An arginine on one of the helices of a VRR-NUC domain-containing protein is the most distinctive residue of this site, with leucine and alanine side chains beside it. The binder is a nanobody, edited one step at a time, with each variant compared against the current lead. All structures and binding effects described here are computed, and none has been measured in a laboratory.

Target sequence, possibly a single domain of the protein: MPNDITERDVERAFAEHGRRLGAEVLKLTSPGNAGVPDRLVLFPDGTHALVELKAPGKRPRPLQQRVFSRLAAQGHPVTVVDSKAGAQLFWARNRWRFGGGGAS

Starting nanobody: EVQLVESGGGLVQAGGSLRLSCAASGSISSVNVMGWYRQAPGKQRVVVASIDSRGITEYSNSVKGRFTISRDNAKNTVYLQMNSLKPEDTAVYYCWLVRADLNEYWGQGTQVTVSS

Numbering runs sequentially along each chain, with no antibody scheme. That arginine is target R93, and at the start it forms salt bridges with D52 and E58 in the nanobody's CDR2. CDR1 lies against target A85, L89, A92 and R93, while CDR3 reaches target L21, W91, A92 and R95. Edits always refer to the nanobody.

Step 1 is L102Y, in CDR3. The leucine rests against target L21, W91 and A92, and makes a backbone hydrogen bond to target R95. The edit is predicted to weaken binding sharply. The variant has no reliable placement on the target, so no new contacts can be read from it. Tyrosine is larger and more rigid than leucine, and the loop in this design may be unable to seat it.

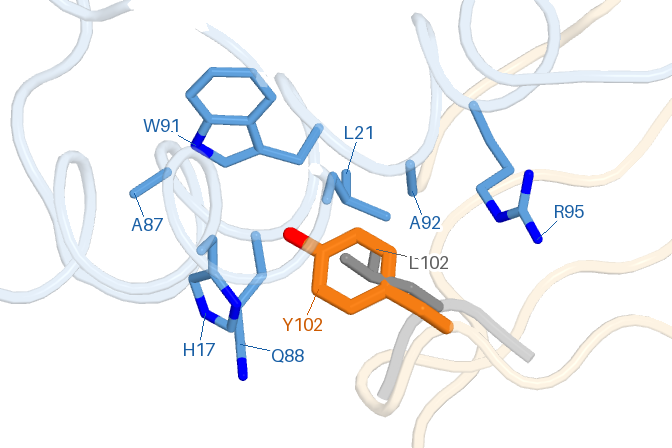
L102Y, overlaid on the earlier design's pose near target L21, W91, A92 and R95, with the old side chain in gray, the new one in orange and target residues in blue. Only one of the repeated predictions is pictured each time, with dashes for its possible hydrogen bonds; the text follows the consensus of the predictions, so the two can differ.

Step 2, again from the starting design, is E104R. This CDR3 glutamate lies along target R95 and forms a salt bridge with it. The charge reversal comes out ahead in the prediction and becomes the current lead.

The nanobody shifts on the target. R104 lies against target R95 and W96, hydrogen bonds to the backbone of target F98 and G100, and pairs its own backbone with that of target G102 and A103. Elsewhere on the nanobody, R45 meets target W96, S50 gains a hydrogen bond to target R93, and N32 replaces V31 against target L89. Arginine's long side chain can donate hydrogen bonds to exposed carbonyls, and these gains probably outweigh both the lost salt bridge and the like charge of target R95.

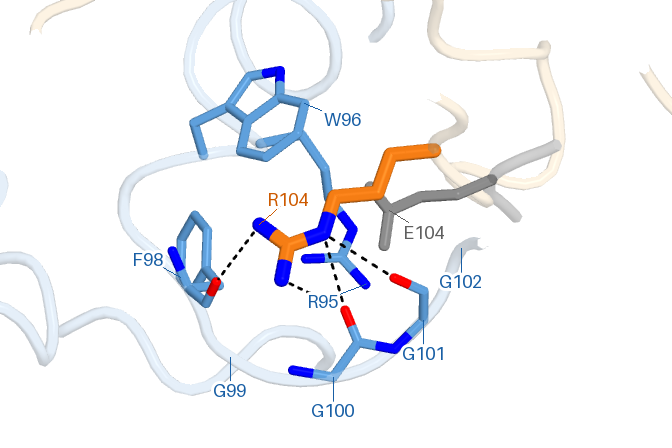
E104R beside target R95, W96 and the loop from F98 to G102.

Step 3 is R54K, in CDR2. The arginine leans on target L89, with its positive charge close to target R93. Lysine is predicted to impair binding. K54 still touches L89 and no longer sits close to R93, but the nanobody's S50 loses its hydrogen bond to that arginine. Keeping the charge is apparently not enough, and the broad, flat end of R54 may help hold CDR2 in position.

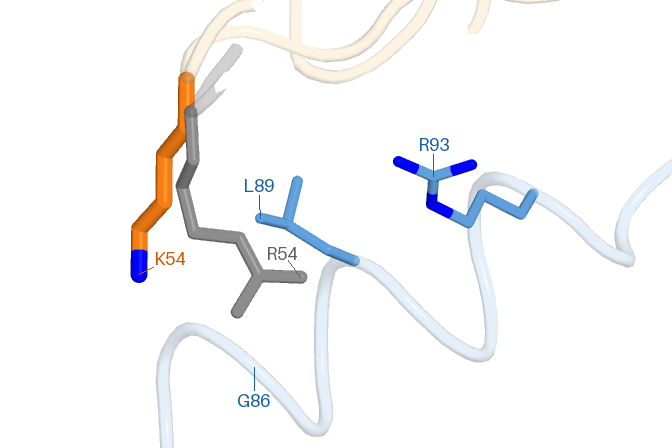
R54K with target G86, L89 and R93.

Step 4 is L102T. In the current lead, the leucine contacts target L21 and A92 and keeps its backbone hydrogen bond to target R95. The prediction puts this variant far behind. T102 retains only the backbone bond. Nanobody R104 gains a hydrogen bond to the backbone of target R95, but Y37, R104 and W106 all come away from target W96. Threonine is probably too short to reach the hydrophobic patch, and losing that support may loosen the neighboring contacts.

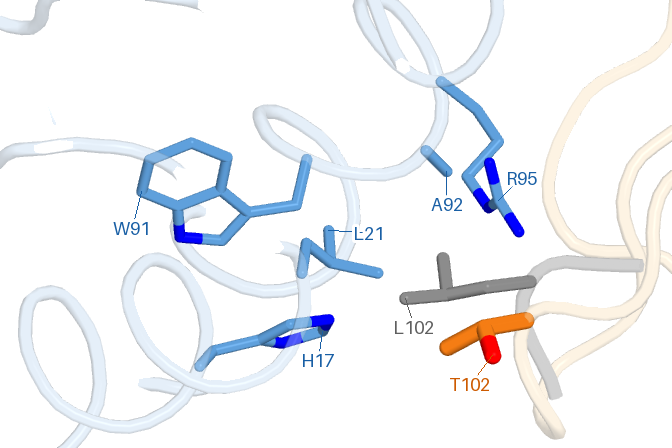
L102T facing target H17, L21, W91, A92 and R95.

Step 5 is I51Q, at a CDR2 residue that only grazes target R93. It is predicted to be severely damaging, and the model cannot settle on a bound arrangement. So faint a contact does not explain the loss. This position usually points into a nanobody's core, so a polar glutamine may unsettle the strand that carries S50 and D52.

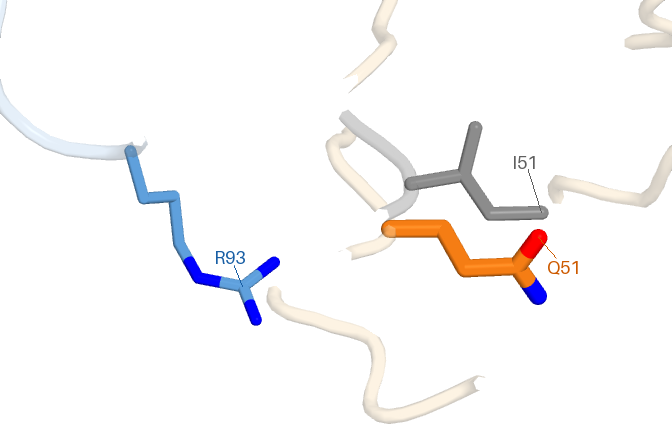
I51Q near target R93.

Step 6 is D52K+L102Y. D52 lies against target L89 and R93 and forms a salt bridge with the latter, while L102 touches target L21 and A92 and makes its backbone bond to R95. Together the edits are predicted to weaken binding greatly, and no dependable complex emerges. Lysine would put a positive charge where R93 had an acidic partner. However, L102Y has already had a similar effect in the starting design, so the blame cannot be divided.

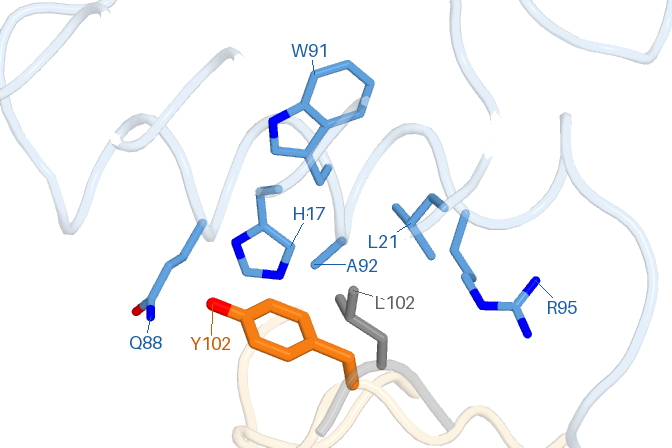
L102Y from the D52K+L102Y variant, overlaid on the earlier design's pose near target L21, W91, A92 and R95.

Step 7 is R54E, replacing the arginine that rests on target L89 near the like charge of target R93. Predicted binding is heavily impaired. E54 keeps the L89 contact but forms no salt bridge with R93. Nanobody W106 gains a backbone hydrogen bond to target S104, while Y37 and R45 leave target W96 and S50 loses its bond to R93. Both replacements at position 54 cost that S50 bond, which suggests that the arginine's shape matters more here than relief of charge repulsion.

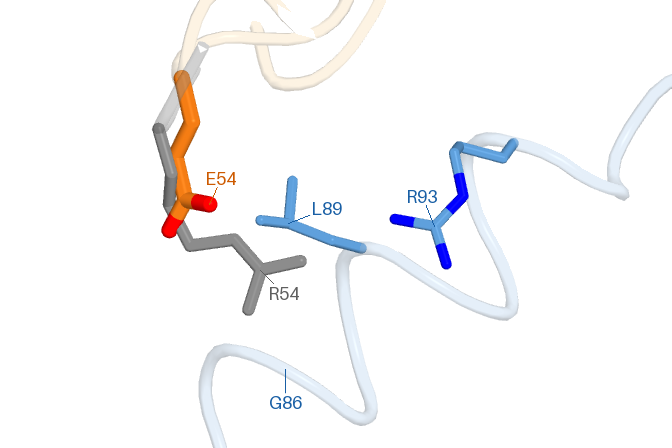
R54E with target G86, L89 and R93.

Step 8 is S50T+D52N. S50 hydrogen bonds to target R93, and D52 forms a salt bridge with it while also touching target L89. This pair comes out far behind in the prediction, with no trustworthy binding position. Threonine adds a methyl group beside the hydroxyl, and asparagine keeps the shape of aspartate without its charge. Either could disturb the polar cradle around R93, and the step does not separate them.

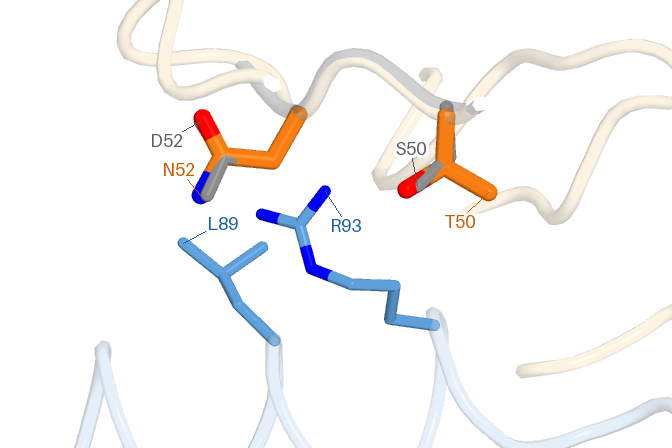
S50T+D52N, overlaid on the earlier design's pose beside target L89 and R93.

Step 9 is E58R. The glutamate lies along target R93 and forms a salt bridge with it. This reversal is predicted to be very damaging. The model finds no convincing way to dock the variant, plausibly because an attraction to R93 has become a repulsion. The same substitution at position 104 found backbone partners in the target's loop, and there may be no such compensation here.

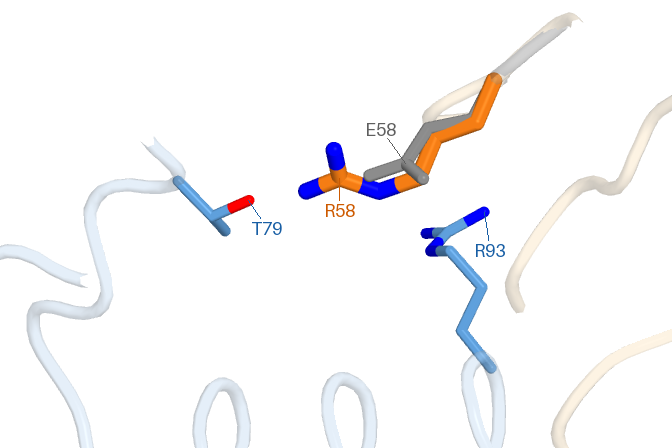
E58R, overlaid on the earlier design's pose with target T79 and R93.

Step 10 is A100L, at a CDR3 alanine that makes no consistent contact with the target. Leucine is predicted to strengthen binding, so the current lead now carries E104R+A100L. L100 lies against target Q88 and L89, and nanobody V31 returns to L89 in place of N32. The longer nonpolar side chain probably covers helix surface that alanine could not reach, without removing a polar partner.

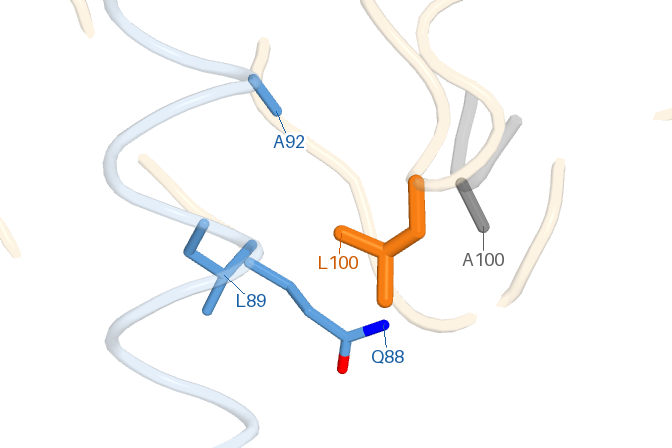
A100L beside target Q88, L89 and A92.

Step 11 is L102Y on this new background. The leucine now contacts target L21, W91 and A92, alongside its backbone bond to R95. The prediction leaves the variant far behind the current lead, again without a credible docked structure. A100L evidently does not help the design accommodate the ring.

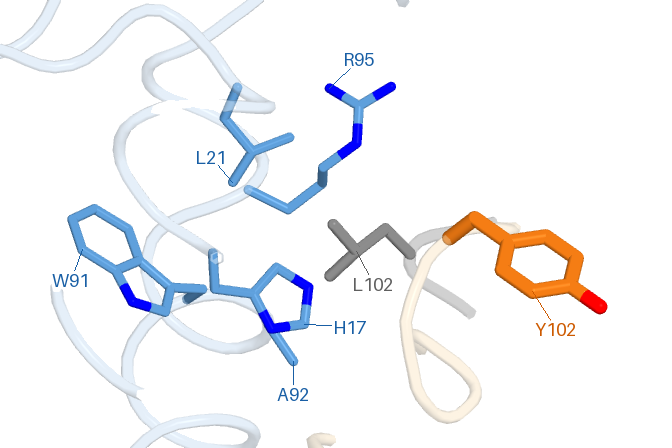
L102Y, overlaid on the earlier design's pose with target H17, L21, W91, A92 and R95.

Step 12 is V31P+L102Y. V31, in CDR1, touches target L89, and L102 has the same contacts with target L21, W91, A92 and R95. The combination is predicted to improve binding, and both edits enter the current lead.

P31 stays on L89. Y102 keeps all of the leucine's contacts and also reaches target H17, lying against it and forming a hydrogen bond. Nanobody R104 regains a backbone pairing with target A103. This variant differs from that of step 11 only by V31P, so the proline changes how the tyrosine fares. It may stiffen CDR1 in a way that helps the adjacent CDR3 settle, though the contacts do not show how. V31P is not tested alone, so the gain belongs to the pair.

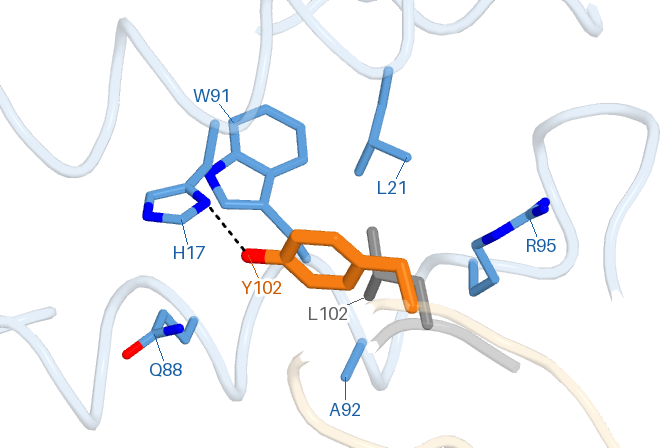
L102Y in the V31P+L102Y variant, with target H17, L21, W91, A92 and R95.

Step 13 is E58D, shortening the glutamate that lies along target R93 and forms a salt bridge with it. The edit is predicted to weaken binding. D58 hardly reaches R93, and nanobody D52 loses its close packing against the same residue. The charge is unchanged, so the missing methylene probably leaves the carboxylate too far away.

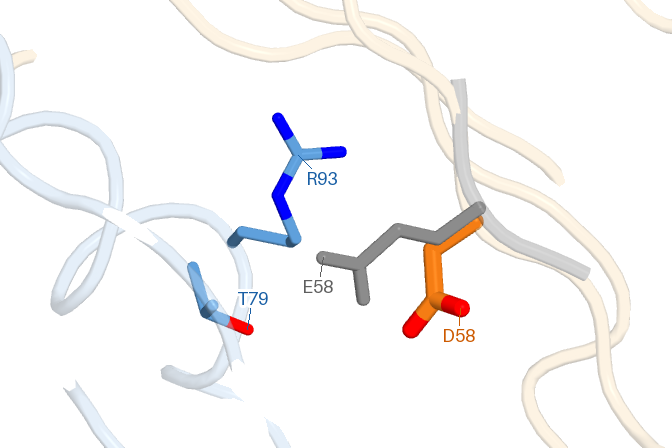
E58D with target T79 and R93.

Step 14 is I56V. This CDR2 isoleucine engages target R93 through a backbone hydrogen bond. Valine is predicted to be tolerated, with essentially no change, and the current lead keeps I56. V56 makes the same bond, although nanobody R104 loses its backbone pairing with target A103. A contact made by the main chain is likely to be indifferent to a small trim of the side chain.

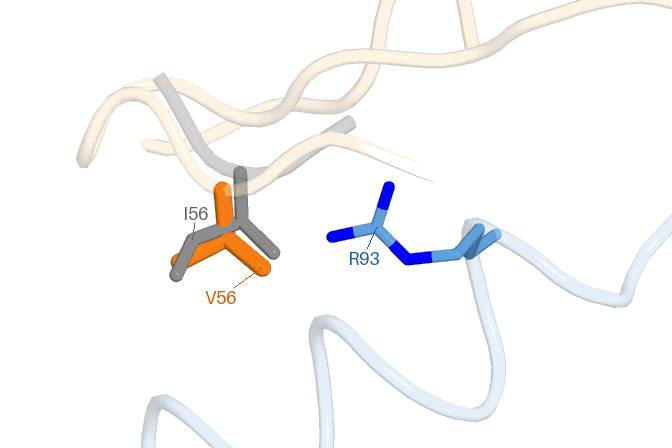
I56V near target R93.

Step 15 is D52G, removing the side chain that touches target L89 and R93 and forms a salt bridge with R93. It is predicted to impair binding severely, leaving no well-defined complex. Glycine offers neither charge nor side-chain packing, and it may also make CDR2 more flexible. As a single edit, it shows what steps 6 and 8 could only suggest: the predicted interface depends on D52.

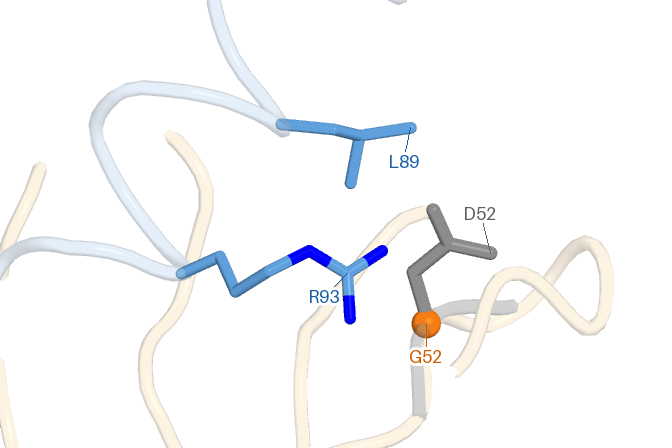
D52G, overlaid on the earlier design's pose beside target L89 and R93.

Step 16 is V98M+Y102Q, both in CDR3. V98 sits against target A92 and R95. Y102 covers target H17, L21, W91 and A92, with a hydrogen bond to H17 and a backbone bond to R95. The two edits together are predicted to be strongly damaging.

M98 keeps the valine's contacts, whereas Q102 only skims H17 and R95. Nanobody I56 comes to lie against target R93, but R54 moves away from it, S50 loses its hydrogen bond, and R45 leaves target W96. Loss of the ring from the hydrophobic patch is a plausible cause, consistent with L102T, but methionine may also contribute.

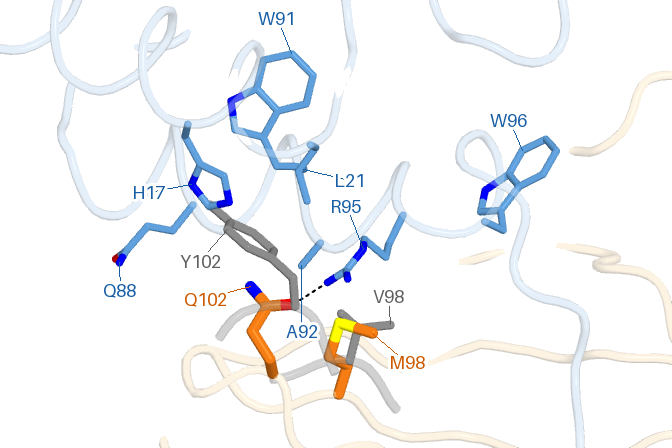
V98M+Y102Q with target H17, L21, W91, A92, R95 and W96.

Step 17 is S50Q, replacing the serine that hydrogen bonds to target R93. The variant falls well behind in the prediction, by a large margin. Q50 lies against R93 and hydrogen bonds to its backbone, and nanobody I56 also presses against it. Meanwhile I56 loses its backbone bond to R93, E58 no longer packs against it, and R45 loses target W96. The longer side chain probably crowds a network that fits around serine.

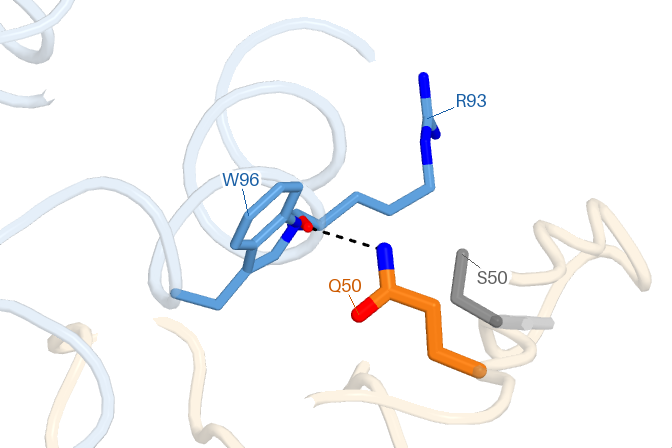
S50Q with target R93 and W96.

The best design overall is the one from step 12, carrying V31P+A100L+L102Y+E104R. It is predicted to bind far better than the starting nanobody, and its interface is modelled with confidence.

Final nanobody: EVQLVESGGGLVQAGGSLRLSCAASGSISSPNVMGWYRQAPGKQRVVVASIDSRGITEYSNSVKGRFTISRDNAKNTVYLQMNSLKPEDTAVYYCWLVRLDYNRYWGQGTQVTVSS

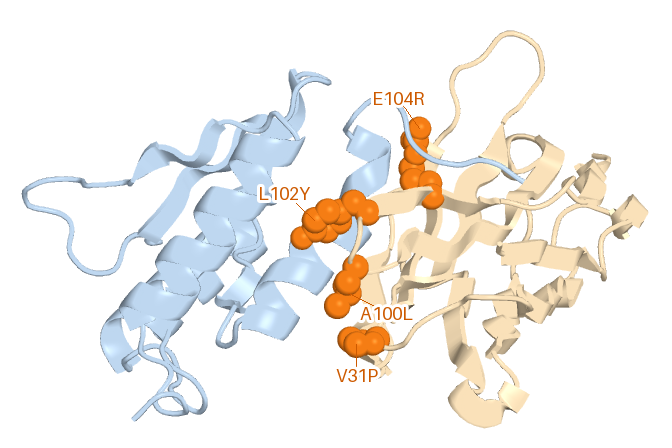
The final complex, with the target in pale blue, the nanobody in pale orange and the side chains that differ from the start as orange spheres.

The predictions favor a binder that surrounds target R93 with precisely sized partners: a small hydroxyl at position 50, aspartate at 52 and the full reach of glutamate at 58. Next to these, they favor keeping hydrophobic I51, and R54 despite its charge. Position 56 bonds through its backbone and accepts isoleucine or valine.

Along the same target helix, the predictions favor nonpolar cover from nanobody P31, V33, V98 and L100. Position 102 needs a sizeable hydrophobic side chain for the patch around target L21, W91 and A92. Leucine serves, and tyrosine adds a hydrogen bond to target H17 but is favored only together with P31. At position 104, arginine is preferred to glutamate, lying against target R95 and W96 and bonding to the backbone of the loop that follows. Nanobody Y37, R45, V47, W96 and W106 gather around target W96, and several disfavored variants lose part of this packing.

The changes the predictions argue against are removing, reversing or shortening the acids at target R93, crowding position 50, making position 51 polar, swapping R54 for lysine or glutamate, and placing a small or flexible polar side chain at 102.